The target is the C-deglycosylation enzyme beta subunit from Alteromonadaceae, possibly a single domain of it.

Target sequence: MTLEASVIKDDAVRSTPSGYEVDVRIAWYRSLPIACLENLSVSINEQQFTADQISIRVNDILIPVNKAGELLDEWWFTQDPITAILPTSSPLSSGETATVNVSLATRIPYIIIGPDTALVQRTDVSKEVTIQ

Starting nanobody, numbered sequentially along the chain: QVQLVESGGSLVQPGGSLRLSCAASGRISDIGFIGWFRQAPGKEREFVAAIFWGGDFTNYADSAKGRFTLSRDNTKNTVYLQMNSLKPDDTAVYYCAAKLDKYYSENEDAYDYWGQGTQVTVSS

Computed backbone of the complex, before any changes:
């Protein structure tokens, strides 16, 4: 509950001329390398955004989320969101409400669950937000 | 395709014990996790416990921890849920479910295949 409640805050979603930006916080109790983000998908109301459509911004780095594994030296700190960039030609306007769904998979490299296998935690969050 | 068949549900008195079985068949090599969920009348289905198919990792919901134990018999492709110190609040239909990827989740929506359920009733 509290972990999931922290992933998407009330003001996490804003519209832009090219779509949406969504601030996504780490779904774990400790900071981890960005490379531990194994998968990300987002929906806003009925509109789905899969990992192949999403870019993330971490500090000044903009990269497709599918290439997060290349960010070996960048950390996802528990107090700092990353920003998911969701392209659409018809974003909702600031002030409108929407249901945001976020699904992410977070590798916990120090928890081994089998031979050569670290725990990968899947977290699913659904939240009603006001578009900023 | 994975098929799951639960068995072992019964009527027991408070404080009693019961062992549920979840027999898996089909493409079982694709299984990442087996989870147990339960649904009491008028309530939402809730996570009980999960076991990693490829190793010894288990995890339990707070309501099950210390009373329920998962185990596996690899020769029968069967997972067992040993339930001890049963309480009336444990009364529910118990479902096993298979998750085909290795992403751990306690969310029922993440599980791909489900058994039909087995009824556990705890009453005096």
């Amino acid at each position: 509950m509290t972990l999931e409640a922290s992933v998407i805050k009330d003001d996490a979603v804003r519209s832009t001329p090219s779509g949406y930006e969504v601030d996504v916080r780490i779904a774990w109790y400790r900071s981890l390398p960005i490379a531990c983000l194994e998968n990300l998908s987002v929906s806003i109301n009925e509109q789905q955004f899969t990992a192949d459509q999403i870019s993330i911004r971490v500090n000044d780095i903009l990269i497709p989320v599918n290439k997060a594994g290349e960010l070996l030296d960048e950390w996802w700190f528990t107090q700092d969101p990353i920003t998911a960039i969701l392209p659409t030609s018809s974003p909702l306007s600031s002030g409108e409400t929407a249901t945001v769904n976020v699904s992410l998979a977070t590798r916990i490299p120090y928890i081994i669950i089998g031979p050569d296998t670290a725990l990968v935690q899947r977290t699913d969050v659904s939240k009603e937000v006001t578009i900023q | 395709q994975v098929q799951l068949v639960e068995s072992g549900g019964s009527l027991v008195q408070p404080g009693g014990s019961l062992r549920l079985s979840c027999a898996a068949s089909g493409r079982i090599s694709d299984i990442g996790f087996i989870g147990w969920f339960r649904q009491a009348p008028g309530k939402e289905r809730e996570f009980v416990a999960a076991i990693f198919w490829g190793g010894d990792f288990t995890n339990y919901a707070d309501s099950a921890k210390g009373r329920f134990t998962l185990s596996r018999d690899n020769t029968k492709n069967t997972v067992y849920l040993q339930m001890n110190s049963l309480k009336p609040d444990d009364t529910a239909v118990y479902y096993c479910a298979a998750k085909l990827d290795k992403y751990y989740s306690e969310n029922e929506d993440a599980y791909d295949y489900w058994g039909q359920g087995t009824q556990v009733t705890v009453s005096s």

All structures and binding outcomes described here are computed, not measured.

Round 1 makes D56W + N107Y, and the design comes out ahead of the start in the prediction. In CDR2, D56 only grazes the target's I113, whereas W56 lies against I112, I113 and G114 and hydrogen-bonds to the backbone of both isoleucines. A large ring plausibly suits this nonpolar loop better than a carboxylate. In CDR3, N107 has a hydrogen bond to the target's D124; Y107 rests against T123 and D124 and bonds to E4 and the D124 backbone. Either substitution could supply the gain, and both enter the parent, the best design so far.

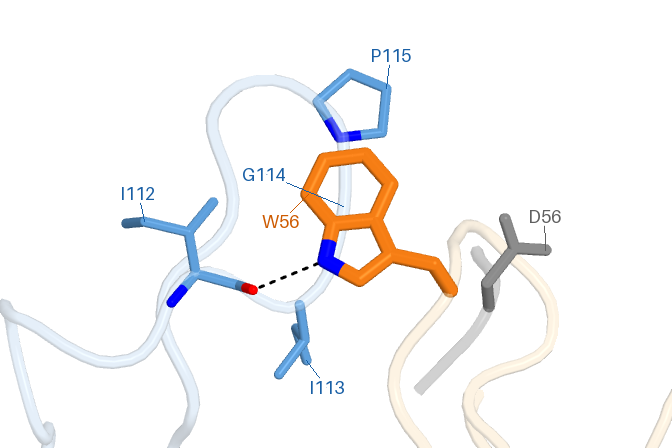
D56W beside the target's I112 to P115, with the old side chain gray, the new one orange and target residues blue. Here and below, any dashes link polar atoms that lie close in one sampled model; the text goes by what most predictions agree on, which may be fewer bonds.

Round 2 tries G55A + S105E, which comes out far behind the parent in the prediction. No reliable complex is modelled, so only the old contacts offer clues. G55 in CDR2 skims the target's I113 and G114, and may need glycine's backbone freedom. S105 in CDR3 sits against the target's R122, where glutamate could form a salt bridge but would also approach the acidic D124.

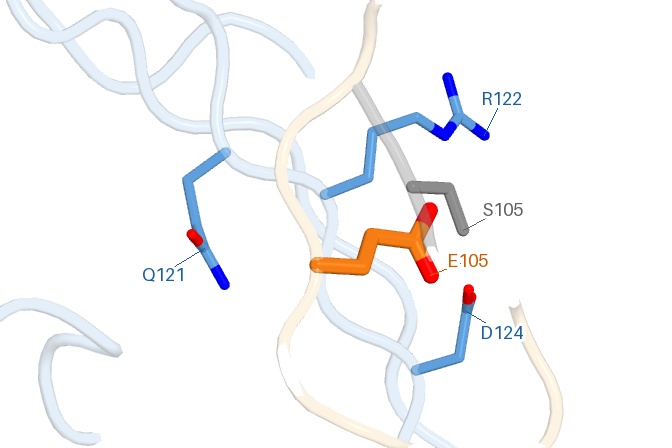
S105E with the target's Q121, R122 and D124.

With G55S + W56D in round 3, the prediction puts the design far behind. S55 gains a hydrogen bond to the backbone of the target's I113, but D56 keeps no lasting contact. One new bond appears to be poor compensation for the tryptophan's packing and backbone bonds, though the serine may carry a cost of its own.

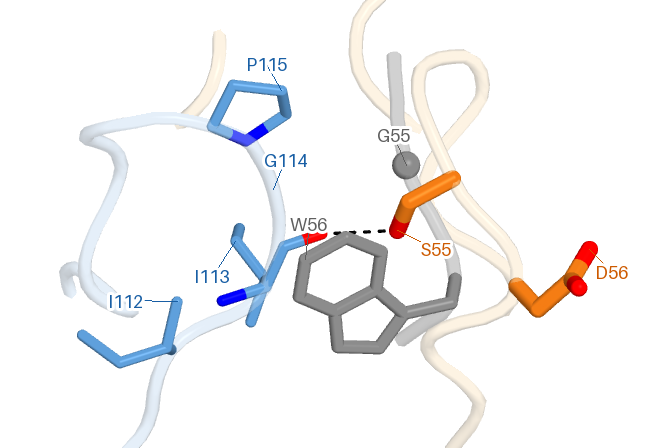
W56D and G55S at the target's I112, I113, G114 and P115.

Round 4 changes CDR3 with Y103I + Y107D and lands far behind in the prediction. The model cannot place this variant with confidence. In the parent, Y103 covers the target's A105 and V120, while Y107 bonds to E4 and D124. Aspartate at 107 would bring a negative charge to those two acids, a plausible liability that cannot be separated from the change at 103.

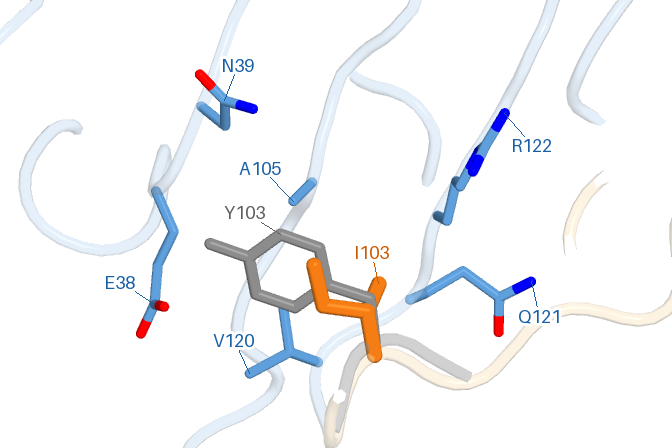
Y103I laid onto the parent's pose, near the target's A105, V120, Q121 and R122.

In round 5, F33I + G55S also comes out far behind in the prediction. The binding geometry is left unresolved. F33 in CDR1 and G55 in CDR2 touch the target's I113 only lightly, so lost contacts explain little. All three variants replacing G55 fare very poorly, which suggests a role in shaping the loop, although each carries a second substitution.

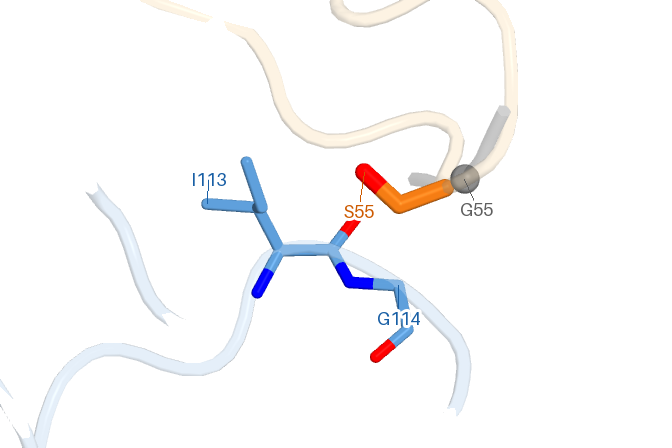
G55S overlaid on the parent's pose, beside the target's I113 and G114.

Round 6 pairs W56D + Y107S, and the result is behind the parent in the prediction. D56 merely brushes the target's I113, and S107 no longer holds E4, T123 or D124. Both large rings from round 1 are gone, and the short polar replacements apparently cannot cover the same surfaces.

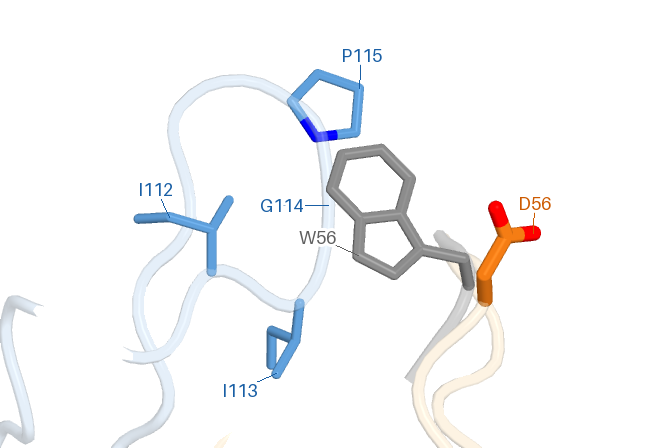
W56D next to the target's I112, I113, G114 and P115.

For K102V + Y107S, both in CDR3, round 7 returns a prediction behind the parent. Lysine and valine at 102 make the same marginal contact with the target's V120, while S107 again gives up the tyrosine's interactions. Since W56 is retained, the contacts point to Y107 as valuable in its own right, though K102V may contribute to the decline.

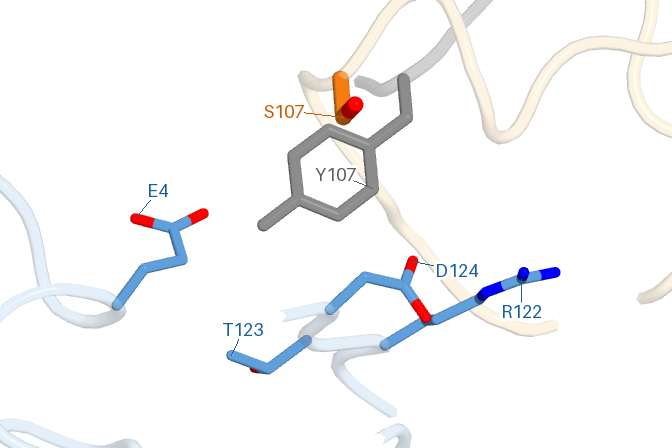
Y107S with the target's E4, R122, T123 and D124.

Round 8 introduces F52Y + K99I, which comes out ahead in the prediction. In CDR2, Y52 lies against the target's I113 and T117 just as F52 does. In CDR3, K99 holds a positive charge near the target's R122, and the neutral I99 removes it without forming a stable contact of its own. Elsewhere, the binder's F33 settles against I113 and L119, and W56 extends to P115. Relief of charge repulsion is a reasonable inference, but neither substitution is tested alone. Both pass into the new parent.

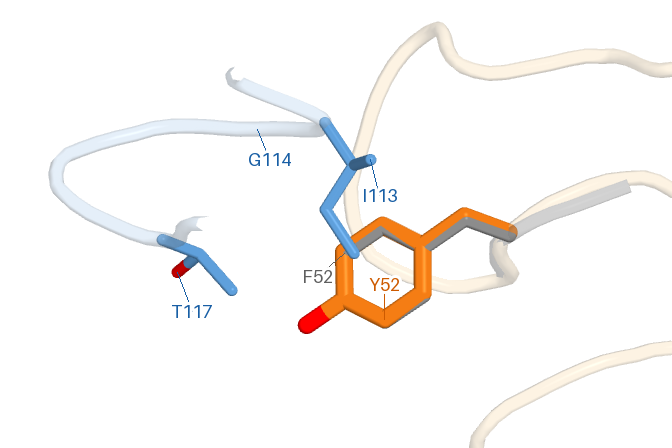
F52Y near the target's I113, G114 and T117.

Round 9, F57M + Y103L, falls far behind this parent in the prediction. It yields no dependable pose. F57 in CDR2 rests on the target's I113 and L119 and shares a backbone hydrogen bond with I113, while Y103 covers A105 and V120. Both replacements remain hydrophobic, so shape may matter: flexible methionine, for instance, lacks phenylalanine's rigid face.

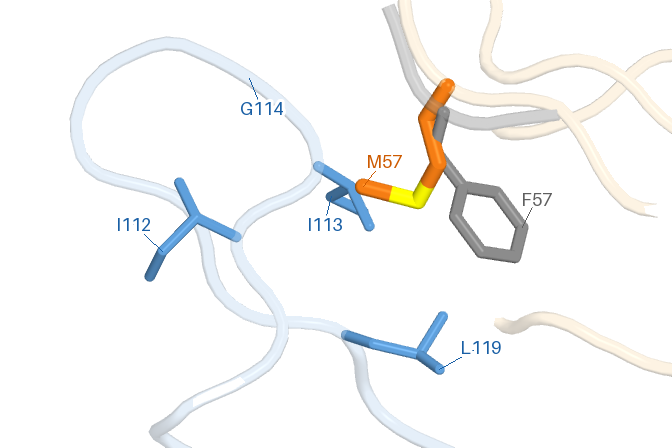
F57M laid onto the parent's pose, with the target's I112, I113, G114 and L119.

Round 10 brings F57V + S105K, and the prediction leaves it far behind. Its placement on the target is uncertain. Valine is probably too short to span the target's I113 and L119 as F57 does. S105 has only a light contact with the target's R122 in this parent, and lysine there could restore the kind of repulsion removed at 99.

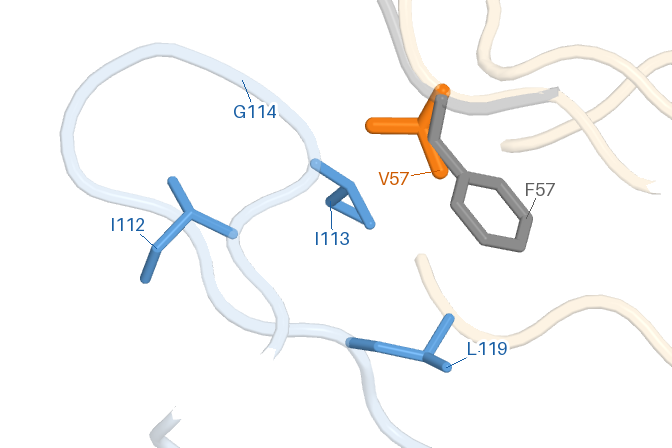
F57V overlaid on the parent's pose, by the target's I112, I113, G114 and L119.

In round 11, the CDR2 pair G54I + W56D comes out behind in the prediction. G54 skirts the target's G114 and P115, and I54 finds no consistent contact despite its bulk. D56 retains only a faint touch on I113, and the binder's F33 loses its packing there. Hydrophobic bulk two positions away does not seem to replace the tryptophan.

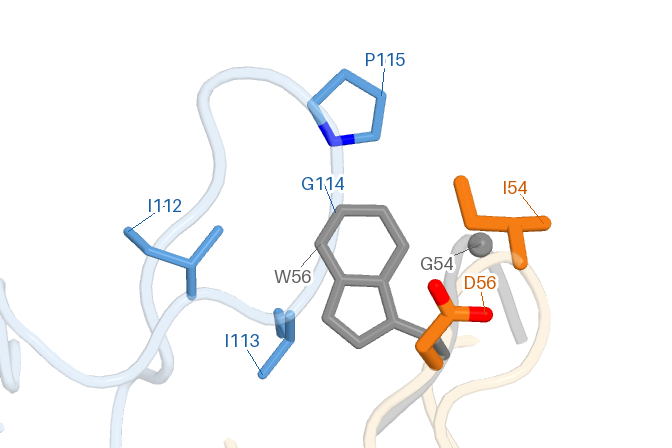
W56D and G54I beside the target's I112, I113, G114 and P115.

Round 12 tests Y52T + W56S, which ends up far behind in the prediction. No trustworthy arrangement emerges. The parent's Y52 covers the target's I113 and T117, and W56 runs from I112 to P115. Two small hydroxyl-bearing side chains would probably leave much of that loop uncovered.

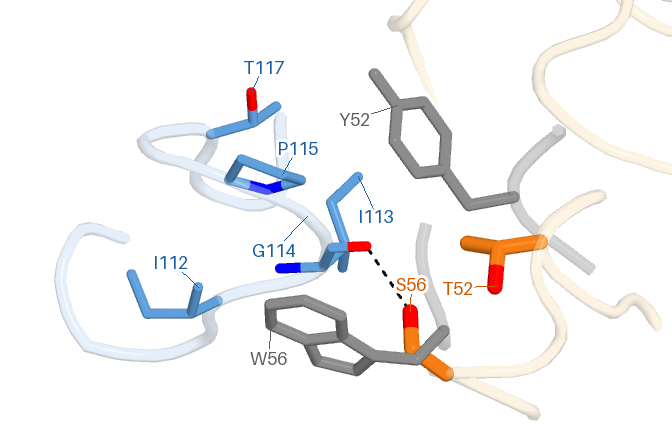
W56S and Y52T with the target's I112 to P115 and T117.

With W56F + F57A, round 13 comes out far behind in the prediction. The model does not settle on a pose. Phenylalanine keeps a ring at 56 but is smaller than tryptophan and has no side-chain hydrogen-bond donor, while alanine removes the ring lying on the target's I113 and L119. The pair cannot show whether F56 alone would be tolerated.

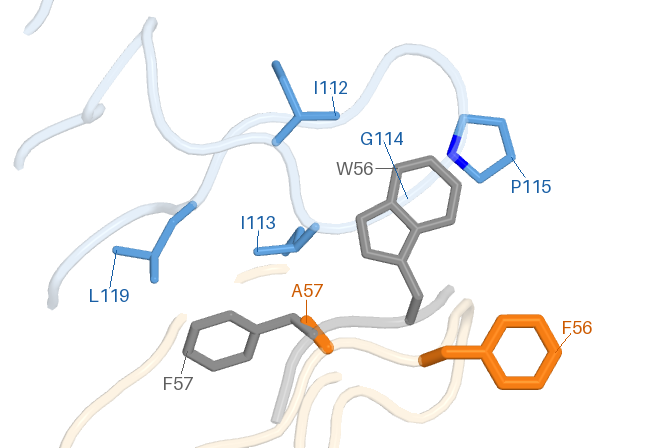
W56F and F57A at the target's I112 to P115 and L119.

Round 14 makes Y52Q + F57L, and in the prediction it trails far behind. The complex is again poorly defined. Both original rings contact the target's I113, with Y52 also reaching T117 and F57 reaching L119. Polar glutamine and branched leucine may be unable to reproduce those flat surfaces around the isoleucine.

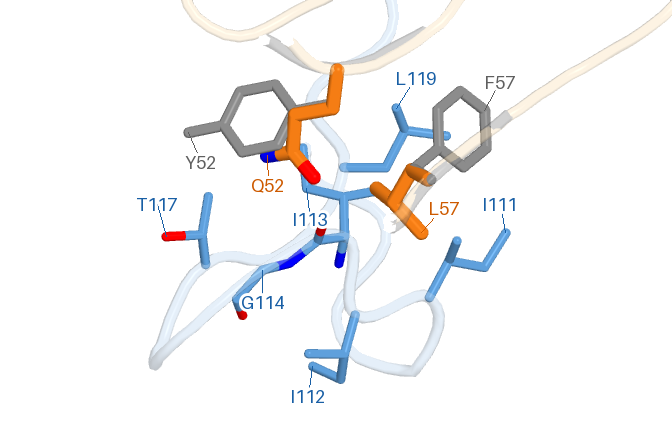
F57L and Y52Q laid onto the parent's pose, around the target's I113, T117 and L119.

Round 15 combines W56H + F57M, for a prediction far behind the parent. There is no credible pose to inspect. Histidine can donate a hydrogen bond as tryptophan does, but offers much less nonpolar surface to the target's I112 to P115. Methionine at 57 is shared with round 9, so either substitution could be responsible.

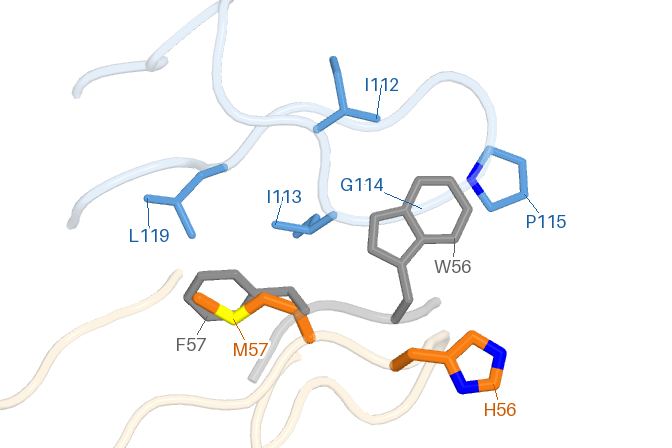
W56H and F57M near the target's I112 to P115 and L119.

In round 16, Y52T + F57H comes out far behind in the prediction. The binder cannot be positioned reliably. Threonine shortens the side chain facing the target's I113 and T117, and histidine offers a smaller, polar ring to I113 and L119. Every replacement of F57 accompanies a large predicted loss, consistent with a preference for phenylalanine, though none is isolated.

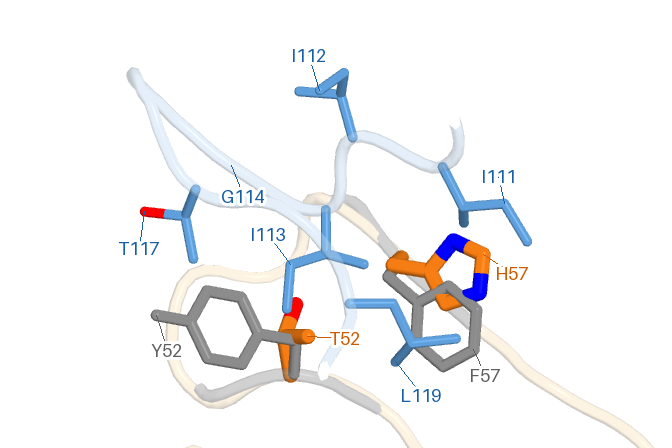
F57H and Y52T overlaid on the parent's pose, around the target's I113, T117 and L119.

Round 17 makes Y103V + A110W in CDR3, and the design comes out far ahead in the prediction. V103 gives up the target's A105, keeps V120 and adds R122. A110 already touches R122; W110 keeps that contact and adds a hydrogen bond to D124. The binder's S105 and Y107 also close in on R122, and Y107 regains its bond to the D124 backbone, while F33 loses L119.

Tryptophan suits this site chemically, since its ring can lie along an arginine and its NH can donate to an aspartate. The gain still belongs to the pair. It shows that position 103 need not be aromatic, so the losses with isoleucine and leucine there may stem from their partner substitutions. Both changes are carried forward.

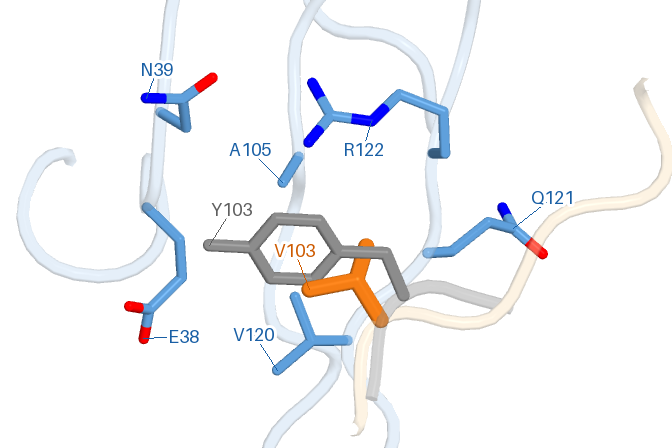
Y103V among the target's A105, V120, Q121 and R122.

Round 18 tries S105E + Y107N, which the prediction places far behind the new parent. E105 still lies against the target's R122 but brings its negative charge close to D124. N107 hydrogen-bonds to D124, yet loses the tyrosine's bond to E4 and its packing against E4, R122, T123 and D124. The binder's F33 also slips off I113. Repulsion and reduced coverage probably both contribute.

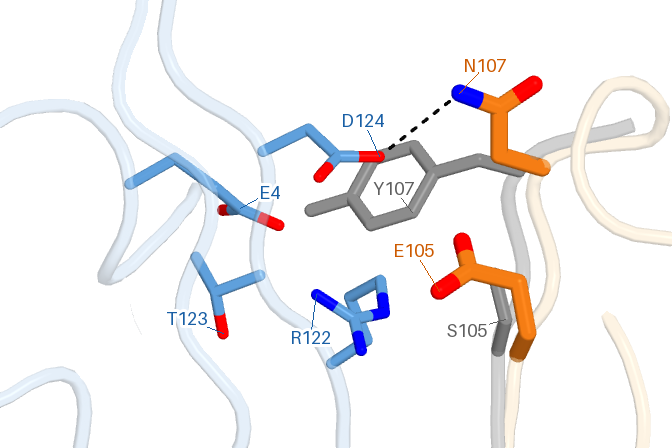
Y107N and S105E with the target's E4, R122, T123 and D124.

The best design overall is that of round 17, carrying F52Y + D56W + K99I + Y103V + N107Y + A110W. It comes out far ahead of the start in the prediction, with a confidently modelled interface.

Final sequence: QVQLVESGGSLVQPGGSLRLSCAASGRISDIGFIGWFRQAPGKEREFVAAIYWGGWFTNYADSAKGRFTLSRDNTKNTVYLQMNSLKPDDTAVYYCAAILDKVYSEYEDWYDYWGQGTQVTVSS

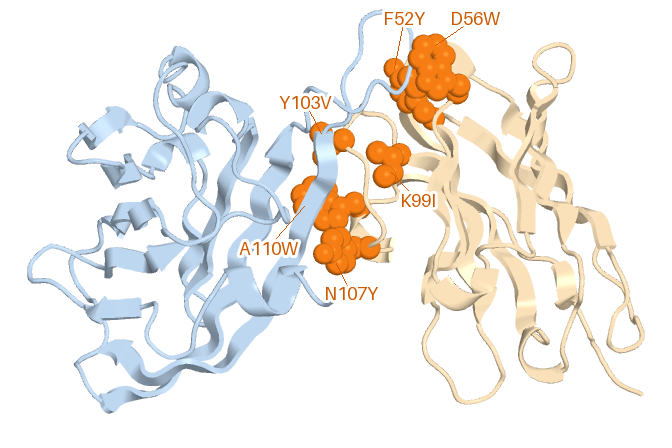
The whole final complex, with the target pale blue, the binder pale orange and side chains that differ from the start as orange spheres.

The predictions favor a binder that covers two neighboring parts of this target. At the target's I112 to P115 loop, they favor aromatic side chains around I113: the binder's F33, Y52, W56 and F57, with W56 and F57 also hydrogen-bonding to the loop's backbone. Along the target's V120 to D124 strand, the binder's Y104, never varied here, makes backbone hydrogen bonds to V120 and R122 and rests against L119 and Q121. Compact V103 and S105 sit against R122, while Y107 and W110 combine broad packing with hydrogen bonds, Y107 to E4 and D124, and W110 to D124.

Because every round changes two residues, preferences at single positions remain inferences. With that limit, the predictions favor keeping the binder's G55 and a neutral residue at 99, and avoiding smaller replacements for the rings at 52, 56, 57 and 107. They also disfavor charge at binder positions 105 and 107, where the target's R122 and D124 lie close together and a charge attracted to one risks repelling the other.